Interviewer: The target is nuclear transport factor 2: MAAPDIPTLVTQFVENHYLPDYDRNRGIISKYYHPQAMLTFESENHVGSEAIQAKLNSLPFQEIRHDKPNVRVQPSVTDGFVIALITGHFEASGLDKPFGFSQVFQLKVPDTLQADQFLICNDVFLLAF

The starting antibody Fv, numbered sequentially along each chain, is: VH: EVQLQQSGAELVKPGASVKLSCTASGFTNRVYYMHWVKQRPEQGLEWIGRILPQDGYKKYDPKFQGKATITADTSSNSAYLQLSSLTSEDTAVYYCSRKDILSPDDYWGQGTLVTVSA VL: DIQMTQSPSSLSASLGGKVTITCKASQDIKNYLAWYQHKPGKGPRLLIHYASKLQPGIPSRFSGSGSGRDYSFSISNLEPEDIATYYCLQNSSISTFGGGTKLEIK

Folding the sequences together gives this model.
Amino acid sequence: MAAPDIPTLVTQFVENHYLPDYDRNRGIISKYYHPQAMLTFESENHVGSEAIQAKLNSLPFQEIRHDKPNVRVQPSVTDGFVIALITGHFEASGLDKPFGFSQVFQLKVPDTLQADQFLICNDVFLLAF
Amino acid sequence: EVQLQQSGAELVKPGASVKLSCTASGFTNRVYYMHWVKQRPEQGLEWIGRILPQDGYKKYDPKFQGKATITADTSSNSAYLQLSSLTSEDTAVYYCSRKDILSPDDYWGQGTLVTVSA
Amino acid sequence: DIQMTQSPSSLSASLGGKVTITCKASQDIKNYLAWYQHKPGKGPRLLIHYASKLQPGIPSRFSGSGSGRDYSFSISNLEPEDIATYYCLQNSSISTFGGGTKLEIK
């Protein structure tokens, strides 16, 4: 039985849904987070989708644009979950050069296998140089 | 408690150079700009430039090109302002300021007086 | 280079009153404008960023507005601790201060 290619679906989630929505309207990005998700943002931990939304809303960027990232996907030992490593660059108004980033998601694979229905359970974010 | 501690006052002769320091303590964010600002006696504030210590990326106001050199040392949490070919126009208080790029936070040192006198 | 014209250079007001200070940029600065308070013997204090966003811990009697090239800063219900010099700063790729406004209480 042929299963959908999960790494392709995760790449579509990141490139076609998460990052474009982040750039277009970061104020709704918590829709992709599990209610009990954890974000480690640099050195800070934020627990729950409401706390995560509040942190991301506090960022000083009014205009932001991510470049197409590199995405690598690995199954988790926990059935129904995957790990995604995302590396790339972004530009933002008020910054005078592009900045690199690395980000790790633990994602719950949706039963529907629709790329826009992944849930982020863990998110680790670092600026990269 | 976060602090920016600047080096002590300087009395220097025209034509010399001076290097001022600004040392950060108590900060947890690792990606930030360090700015330098000049205030001559009874004058307003003038922005000199900034550095991103993580990679050494810098920008200067054109008026300070050739006069000011900004450097940083992340191992000591310090930034530096070197002023060359000093004249009486360089007599001023010099402030350092820290701005985290992922936060609206803004912090200032106490200022360093540089007096250029023959 | 972006030039910032700040007005007035000084002003005098009564306790409990309201003052307004303006900054005009030589070109569109897209709300990348901050307002600072500077008192003798201390480093500057950031009050407002991105034209209108109040810093944490700053009283709501401070406000900022504007867009494009034209920006305003107001203090309502003036208190004695508001005696200071106020500066606008445009903070795009390079930064430029306005000339400053010295506030006195009469």

Designer: All structures and binding effects here are computed, and would need experiments to confirm them.

Interviewer: What do VH Asn29Tyr, Leu102Pro and Ser103Asp do?

Designer: VH Leu102, in CDR-H3, rests against target Phe41, Phe61 and Leu127, while VH Asn29 and Ser103 graze target Glu44 and Pro60. The predicted effect is strongly negative. No reliable binding arrangement emerges; proline may distort the loop, and aspartate may suit this greasy patch poorly.

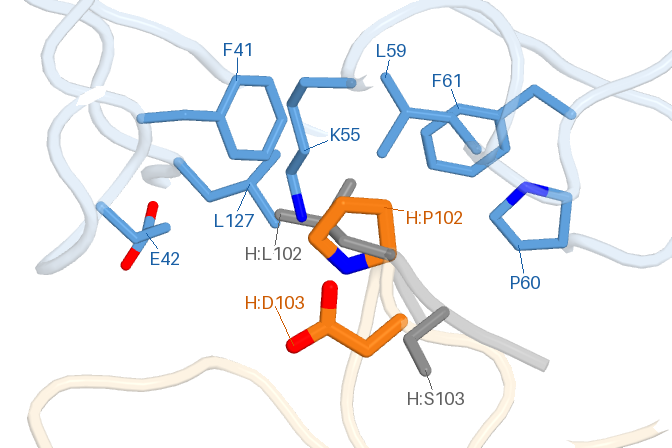
VH Leu102Pro and Ser103Asp near target Phe41, Pro60 and Phe61, with old side chains gray, new ones orange and target residues blue. Dashes in these pictures mark polar contacts in a single prediction; the description keeps to bonds found in a majority of the models.

Interviewer: And VH Arg50Asn, Leu52Trp and Tyr57Asn, in CDR-H2?

Designer: VH Arg50 forms a salt bridge with target Asp96, VH Leu52 meets target Phe99 and Phe129, and VH Tyr57 lies against target Asp96 and Lys97. By the model, binding is much less likely. The antibody has no convincing placement, perhaps because a charge pair disappears and tryptophan crowds the site.

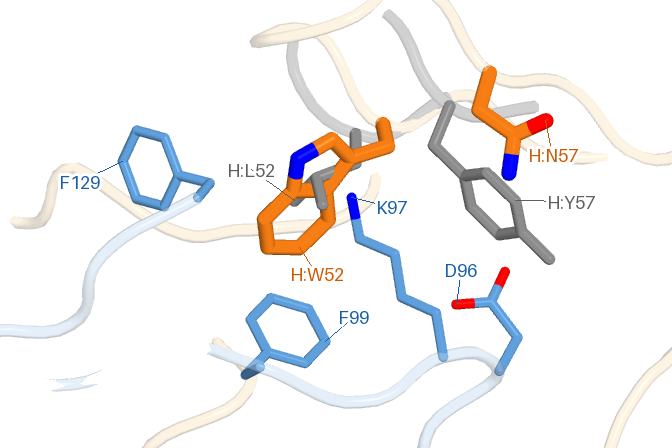
VH Leu52Trp and Tyr57Asn beside target Asp96, Lys97, Phe99 and Phe129.

Interviewer: What about VH Gln54Glu and Leu102Phe with VL Tyr32Trp?

Designer: VH Gln54 touches target Phe129, VH Leu102 occupies the greasy patch, and VL Tyr32 touches target Ser93. The predicted effect is positive, making this the running best. VH Phe102 additionally reaches target Leu59 and Phe125, VL Trp32 adds target Gly94, and VH Glu54 stays on target Phe129. The larger rings plausibly bury more surface, though no replacement is isolated.

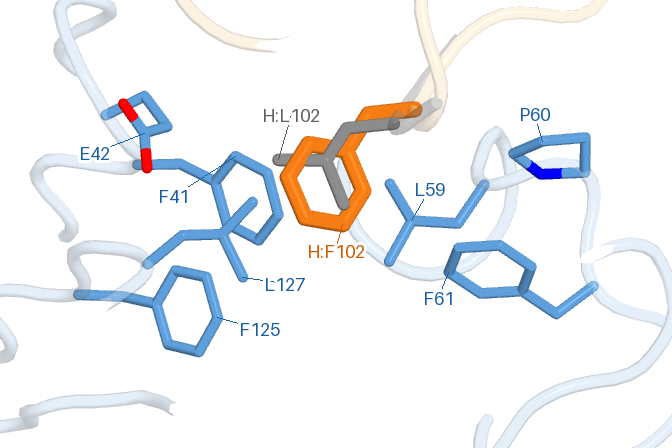
VH Leu102Phe among target Phe41, Leu59, Phe61, Phe125 and Leu127.

Interviewer: How do VH Tyr33Ile, Arg50Trp and Phe102Leu fare?

Designer: VH Tyr33, in CDR-H1, hydrogen-bonds to target Asp96, VH Arg50 pairs with the same carboxylate, and VH Phe102 fills the patch. This variant is far less likely to bind, by the model. VH Ile33 loses contact, Trp50 merely leans on target Asp96, and VH Leu102 loses target Leu59 and Phe125. A new salt bridge from VH Lys59 to target Asp96 apparently cannot compensate.

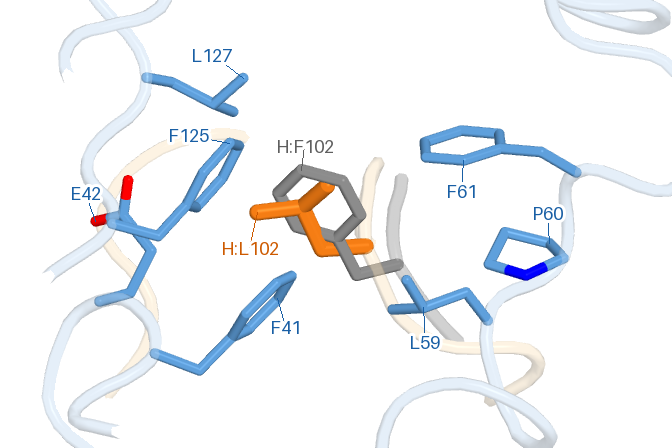
VH Phe102Leu with target Phe41, Glu42, Phe61 and Leu127.

Interviewer: What happens with VH Tyr33Pro and Tyr57His?

Designer: VH Tyr33 bonds to target Asp96, and VH Tyr57 lies along target Lys97. Here the predicted effect is negative. Histidine keeps that lysine contact, but proline makes no lasting contact. The missing hydrogen bond is a likely cause, even though VH Lys59 gains one to the backbone of target Asp96.

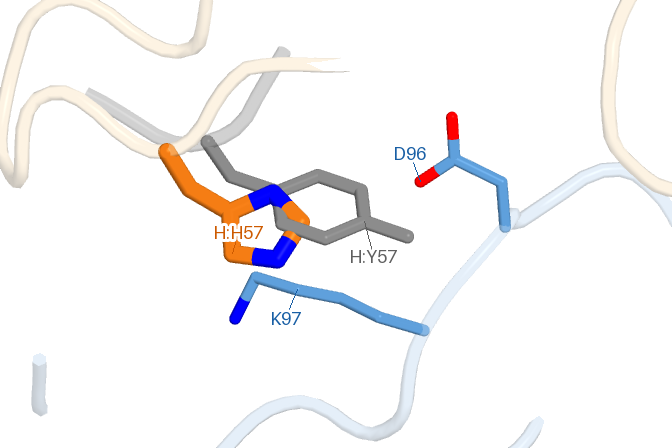
VH Tyr57His next to target Asp96 and Lys97.

Interviewer: And VH Arg30Leu, Tyr33Gln and Phe102Ile?

Designer: VH Arg30 pairs with target Glu42, touches target Leu126 and hydrogen-bonds to the backbone of target Leu127. VH Tyr33 holds target Asp96, and VH Phe102 covers the patch. The model makes binding much less likely. It gives no dependable complex, so blaming the lost polar bonds is only an inference.

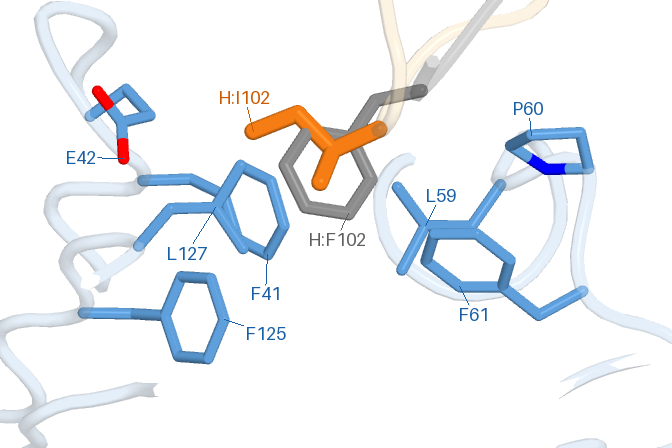
VH Phe102Ile facing target Phe41, Phe61 and Phe125.

Interviewer: What of VH Asn29Thr with Phe102Leu?

Designer: VH Asn29 only brushes target Glu44, whereas VH Phe102 spans the patch. The predicted effect is negative. Threonine has no stable contact, leucine gives up target Leu59 and Phe125, and VH Lys59 comes away from target Asp96. Looser packing may be responsible.

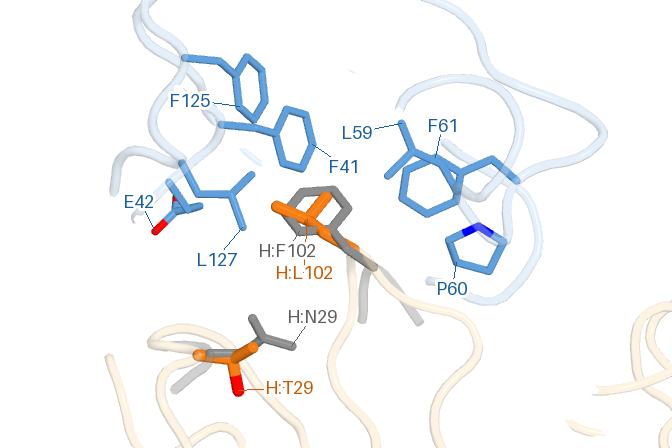
VH Phe102Leu and Asn29Thr, with target Phe41, Leu59, Phe61 and Phe125.

Interviewer: Suppose VH Phe102Leu comes with Leu52Ile and Tyr57His?

Designer: Beforehand, VH Phe102 fills the patch, VH Leu52 meets target Phe99 and Phe129, and VH Tyr57 meets target Lys97. By the model, this variant is more likely to bind, and it becomes the running best. VH Ile52 trades target Phe129 for Lys97, which VH His57 also touches. VH Tyr33 and Lys59 gain hydrogen bonds to the backbone of target Asp96, and the tyrosine reaches target Phe99. That closer fit may outweigh leucine's shorter reach and the lost salt bridge between VH Asp55 and target Lys97.

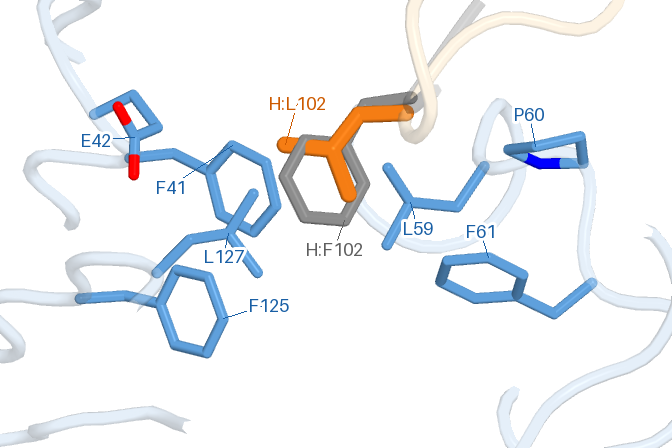
VH Phe102Leu against target Phe41, Phe61 and Leu127.

Interviewer: What follows from VH Arg50Phe and Asp55Asn?

Designer: VH Arg50 pairs with target Asp96, and VH Asp55 touches target Phe129. Binding becomes less likely, by the model. Both new residues touch the same partners, but phenylalanine cannot balance a negative charge. That probably matters, although VH Lys59 swaps its backbone bond for a salt bridge to target Asp96.

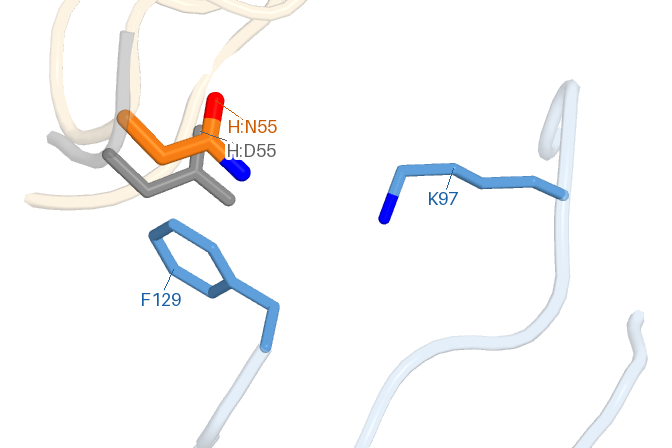
VH Asp55Asn near target Lys97 and Phe129.

Interviewer: And VH Tyr33Trp, Arg50Tyr and Asp55Asn?

Designer: VH Tyr33 and Arg50 grip target Asp96 together, while VH Asp55 rests on target Phe129. The predicted effect is sharply negative. No trustworthy bound structure results; presumably these rings cannot reproduce the original charge and hydrogen-bond geometry.

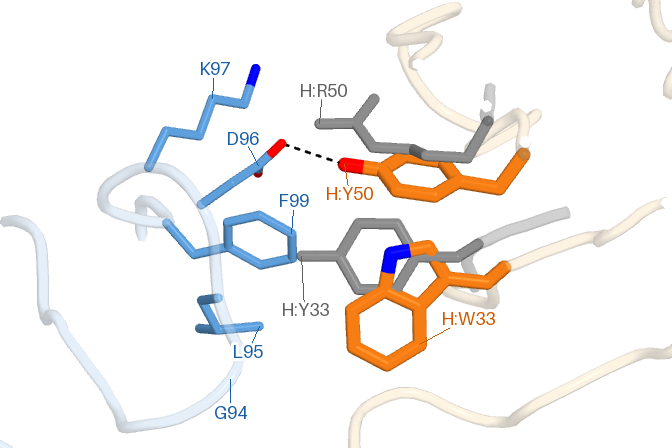
VH Tyr33Trp and Arg50Tyr around target Asp96, Lys97 and Phe99.

Interviewer: How about VH Tyr33Asp and Leu102Asn with VL Asn91Trp?

Designer: VH Tyr33 engages target Asp96 and Phe99, VH Leu102 sits in the patch, and VL Asn91 skims target Gly94 and Asp96. The model finds this far less likely to bind. VH Asp33 loses contact, VH Asn102 keeps only target Phe41, and VL Trp91 meets target Gly94. An acid near an acid and a polar group in a hydrophobic patch are both plausible costs.

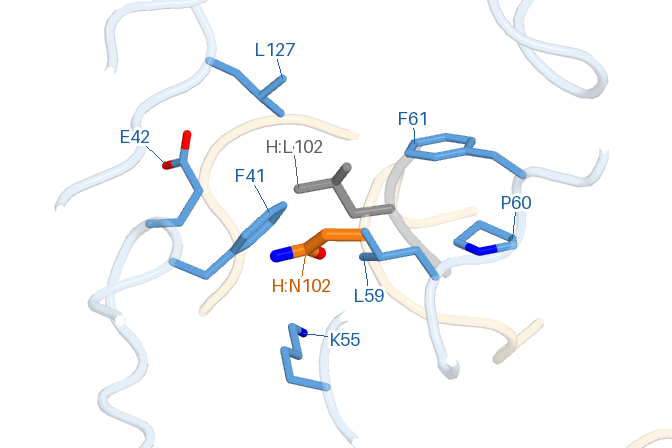
VH Leu102Asn beside target Phe41, Phe61 and Leu127.

Interviewer: What do VH Tyr33Glu and Glu54Gln do with VL Ser92Lys?

Designer: VH Tyr33 bonds to target Asp96, VH Glu54 touches target Phe129, and VL Ser92 grazes target Leu95 and Asp96. A large negative effect is predicted. VH Glu33 puts its negative charge near target Asp96, suggesting repulsion, while contacts at the other two positions change little.

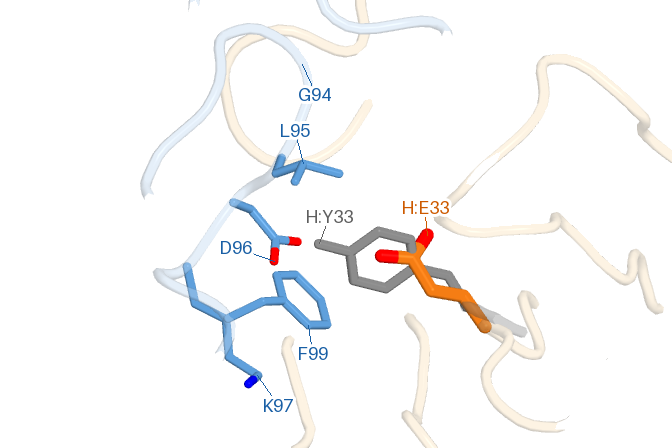
VH Tyr33Glu near target Asp96 and Phe99.

Interviewer: And VH Tyr33Glu alongside His57Tyr and Asp106Glu?

Designer: VH Tyr33 holds target Asp96 and Phe99, VH His57 touches target Lys97, and VH Asp106 has no stable partner on the target. The predicted effect is again strongly negative. Neither glutamate makes lasting contact, while VH Tyr57 meets target Asp96 and Lys97. Losing VH Tyr33 seems to outweigh new salt bridges from VH Asp55 and Lys59.

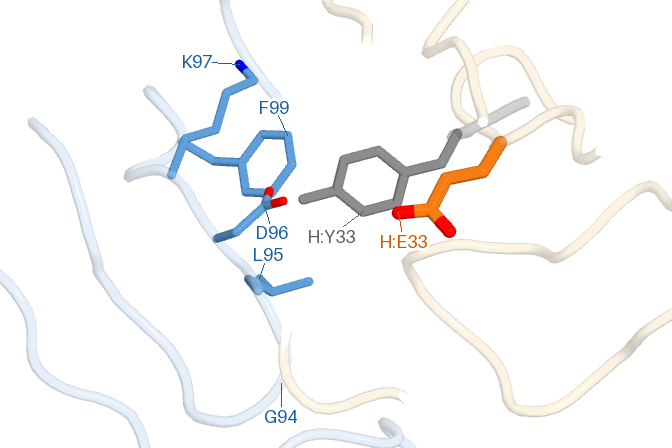
VH Tyr33Glu with target Leu95, Asp96 and Lys97.

Interviewer: What about VH Val31Ala and VL Trp32Ile?

Designer: VH Val31 contacts target Phe99, Leu127 and Phe129, and VL Trp32 contacts target Ser93. The predicted effect is positive, so both replacements join the running best. VH Ala31 keeps only target Phe129, and VL Ile32 just brushes target Gly94. However, VH Arg30, Ile52 and Ile101 all gain contact with target Phe129, so the smaller side chains may let others settle closer.

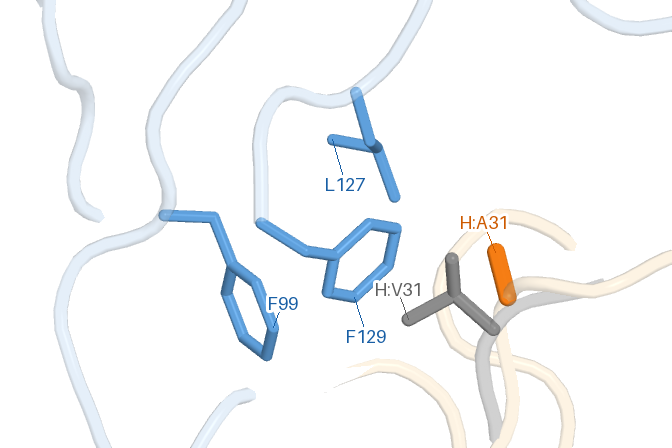
VH Val31Ala facing target Phe99, Leu127 and Phe129.

Interviewer: Which design is best overall?

Designer: That one, which by the model is far more likely to bind than the start. It carries VH Val31Ala, Leu52Ile, Gln54Glu and Tyr57His, plus VL Tyr32Ile: VH: EVQLQQSGAELVKPGASVKLSCTASGFTNRAYYMHWVKQRPEQGLEWIGRIIPEDGHKKYDPKFQGKATITADTSSNSAYLQLSSLTSEDTAVYYCSRKDILSPDDYWGQGTLVTVSA VL: DIQMTQSPSSLSASLGGKVTITCKASQDIKNILAWYQHKPGKGPRLLIHYASKLQPGIPSRFSGSGSGRDYSFSISNLEPEDIATYYCLQNSSISTFGGGTKLEIK

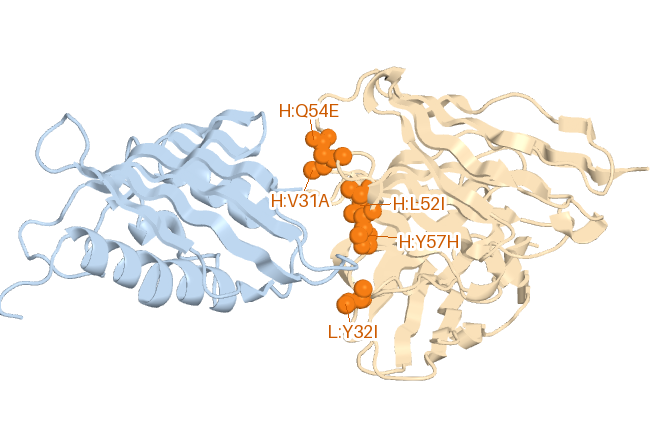
The whole final complex, with the target pale blue, the binder pale orange and side chains that differ from the start as orange spheres.

Interviewer: What does this target want from a binder?

Designer: The predictions favor tyrosine at VH 33 and arginine at VH 50, giving target Asp96 hydrogen bonds and an opposite charge, with support from VH Lys59. VH Arg30 similarly pairs with target Glu42. They also favor hydrophobic side chains in CDR-H3: leucine or phenylalanine at VH 102 for target Phe41, Phe61 and Leu127, and VH Ile101, which joins VH Ile52 on target Phe99 and Phe129. Smaller residues at VH 31 and VL 32 do well together.

They disfavor acids at VH 33, neutral residues at VH 50, and proline or asparagine at VH 102. Because replacements always come in groups here, each of these preferences remains an inference.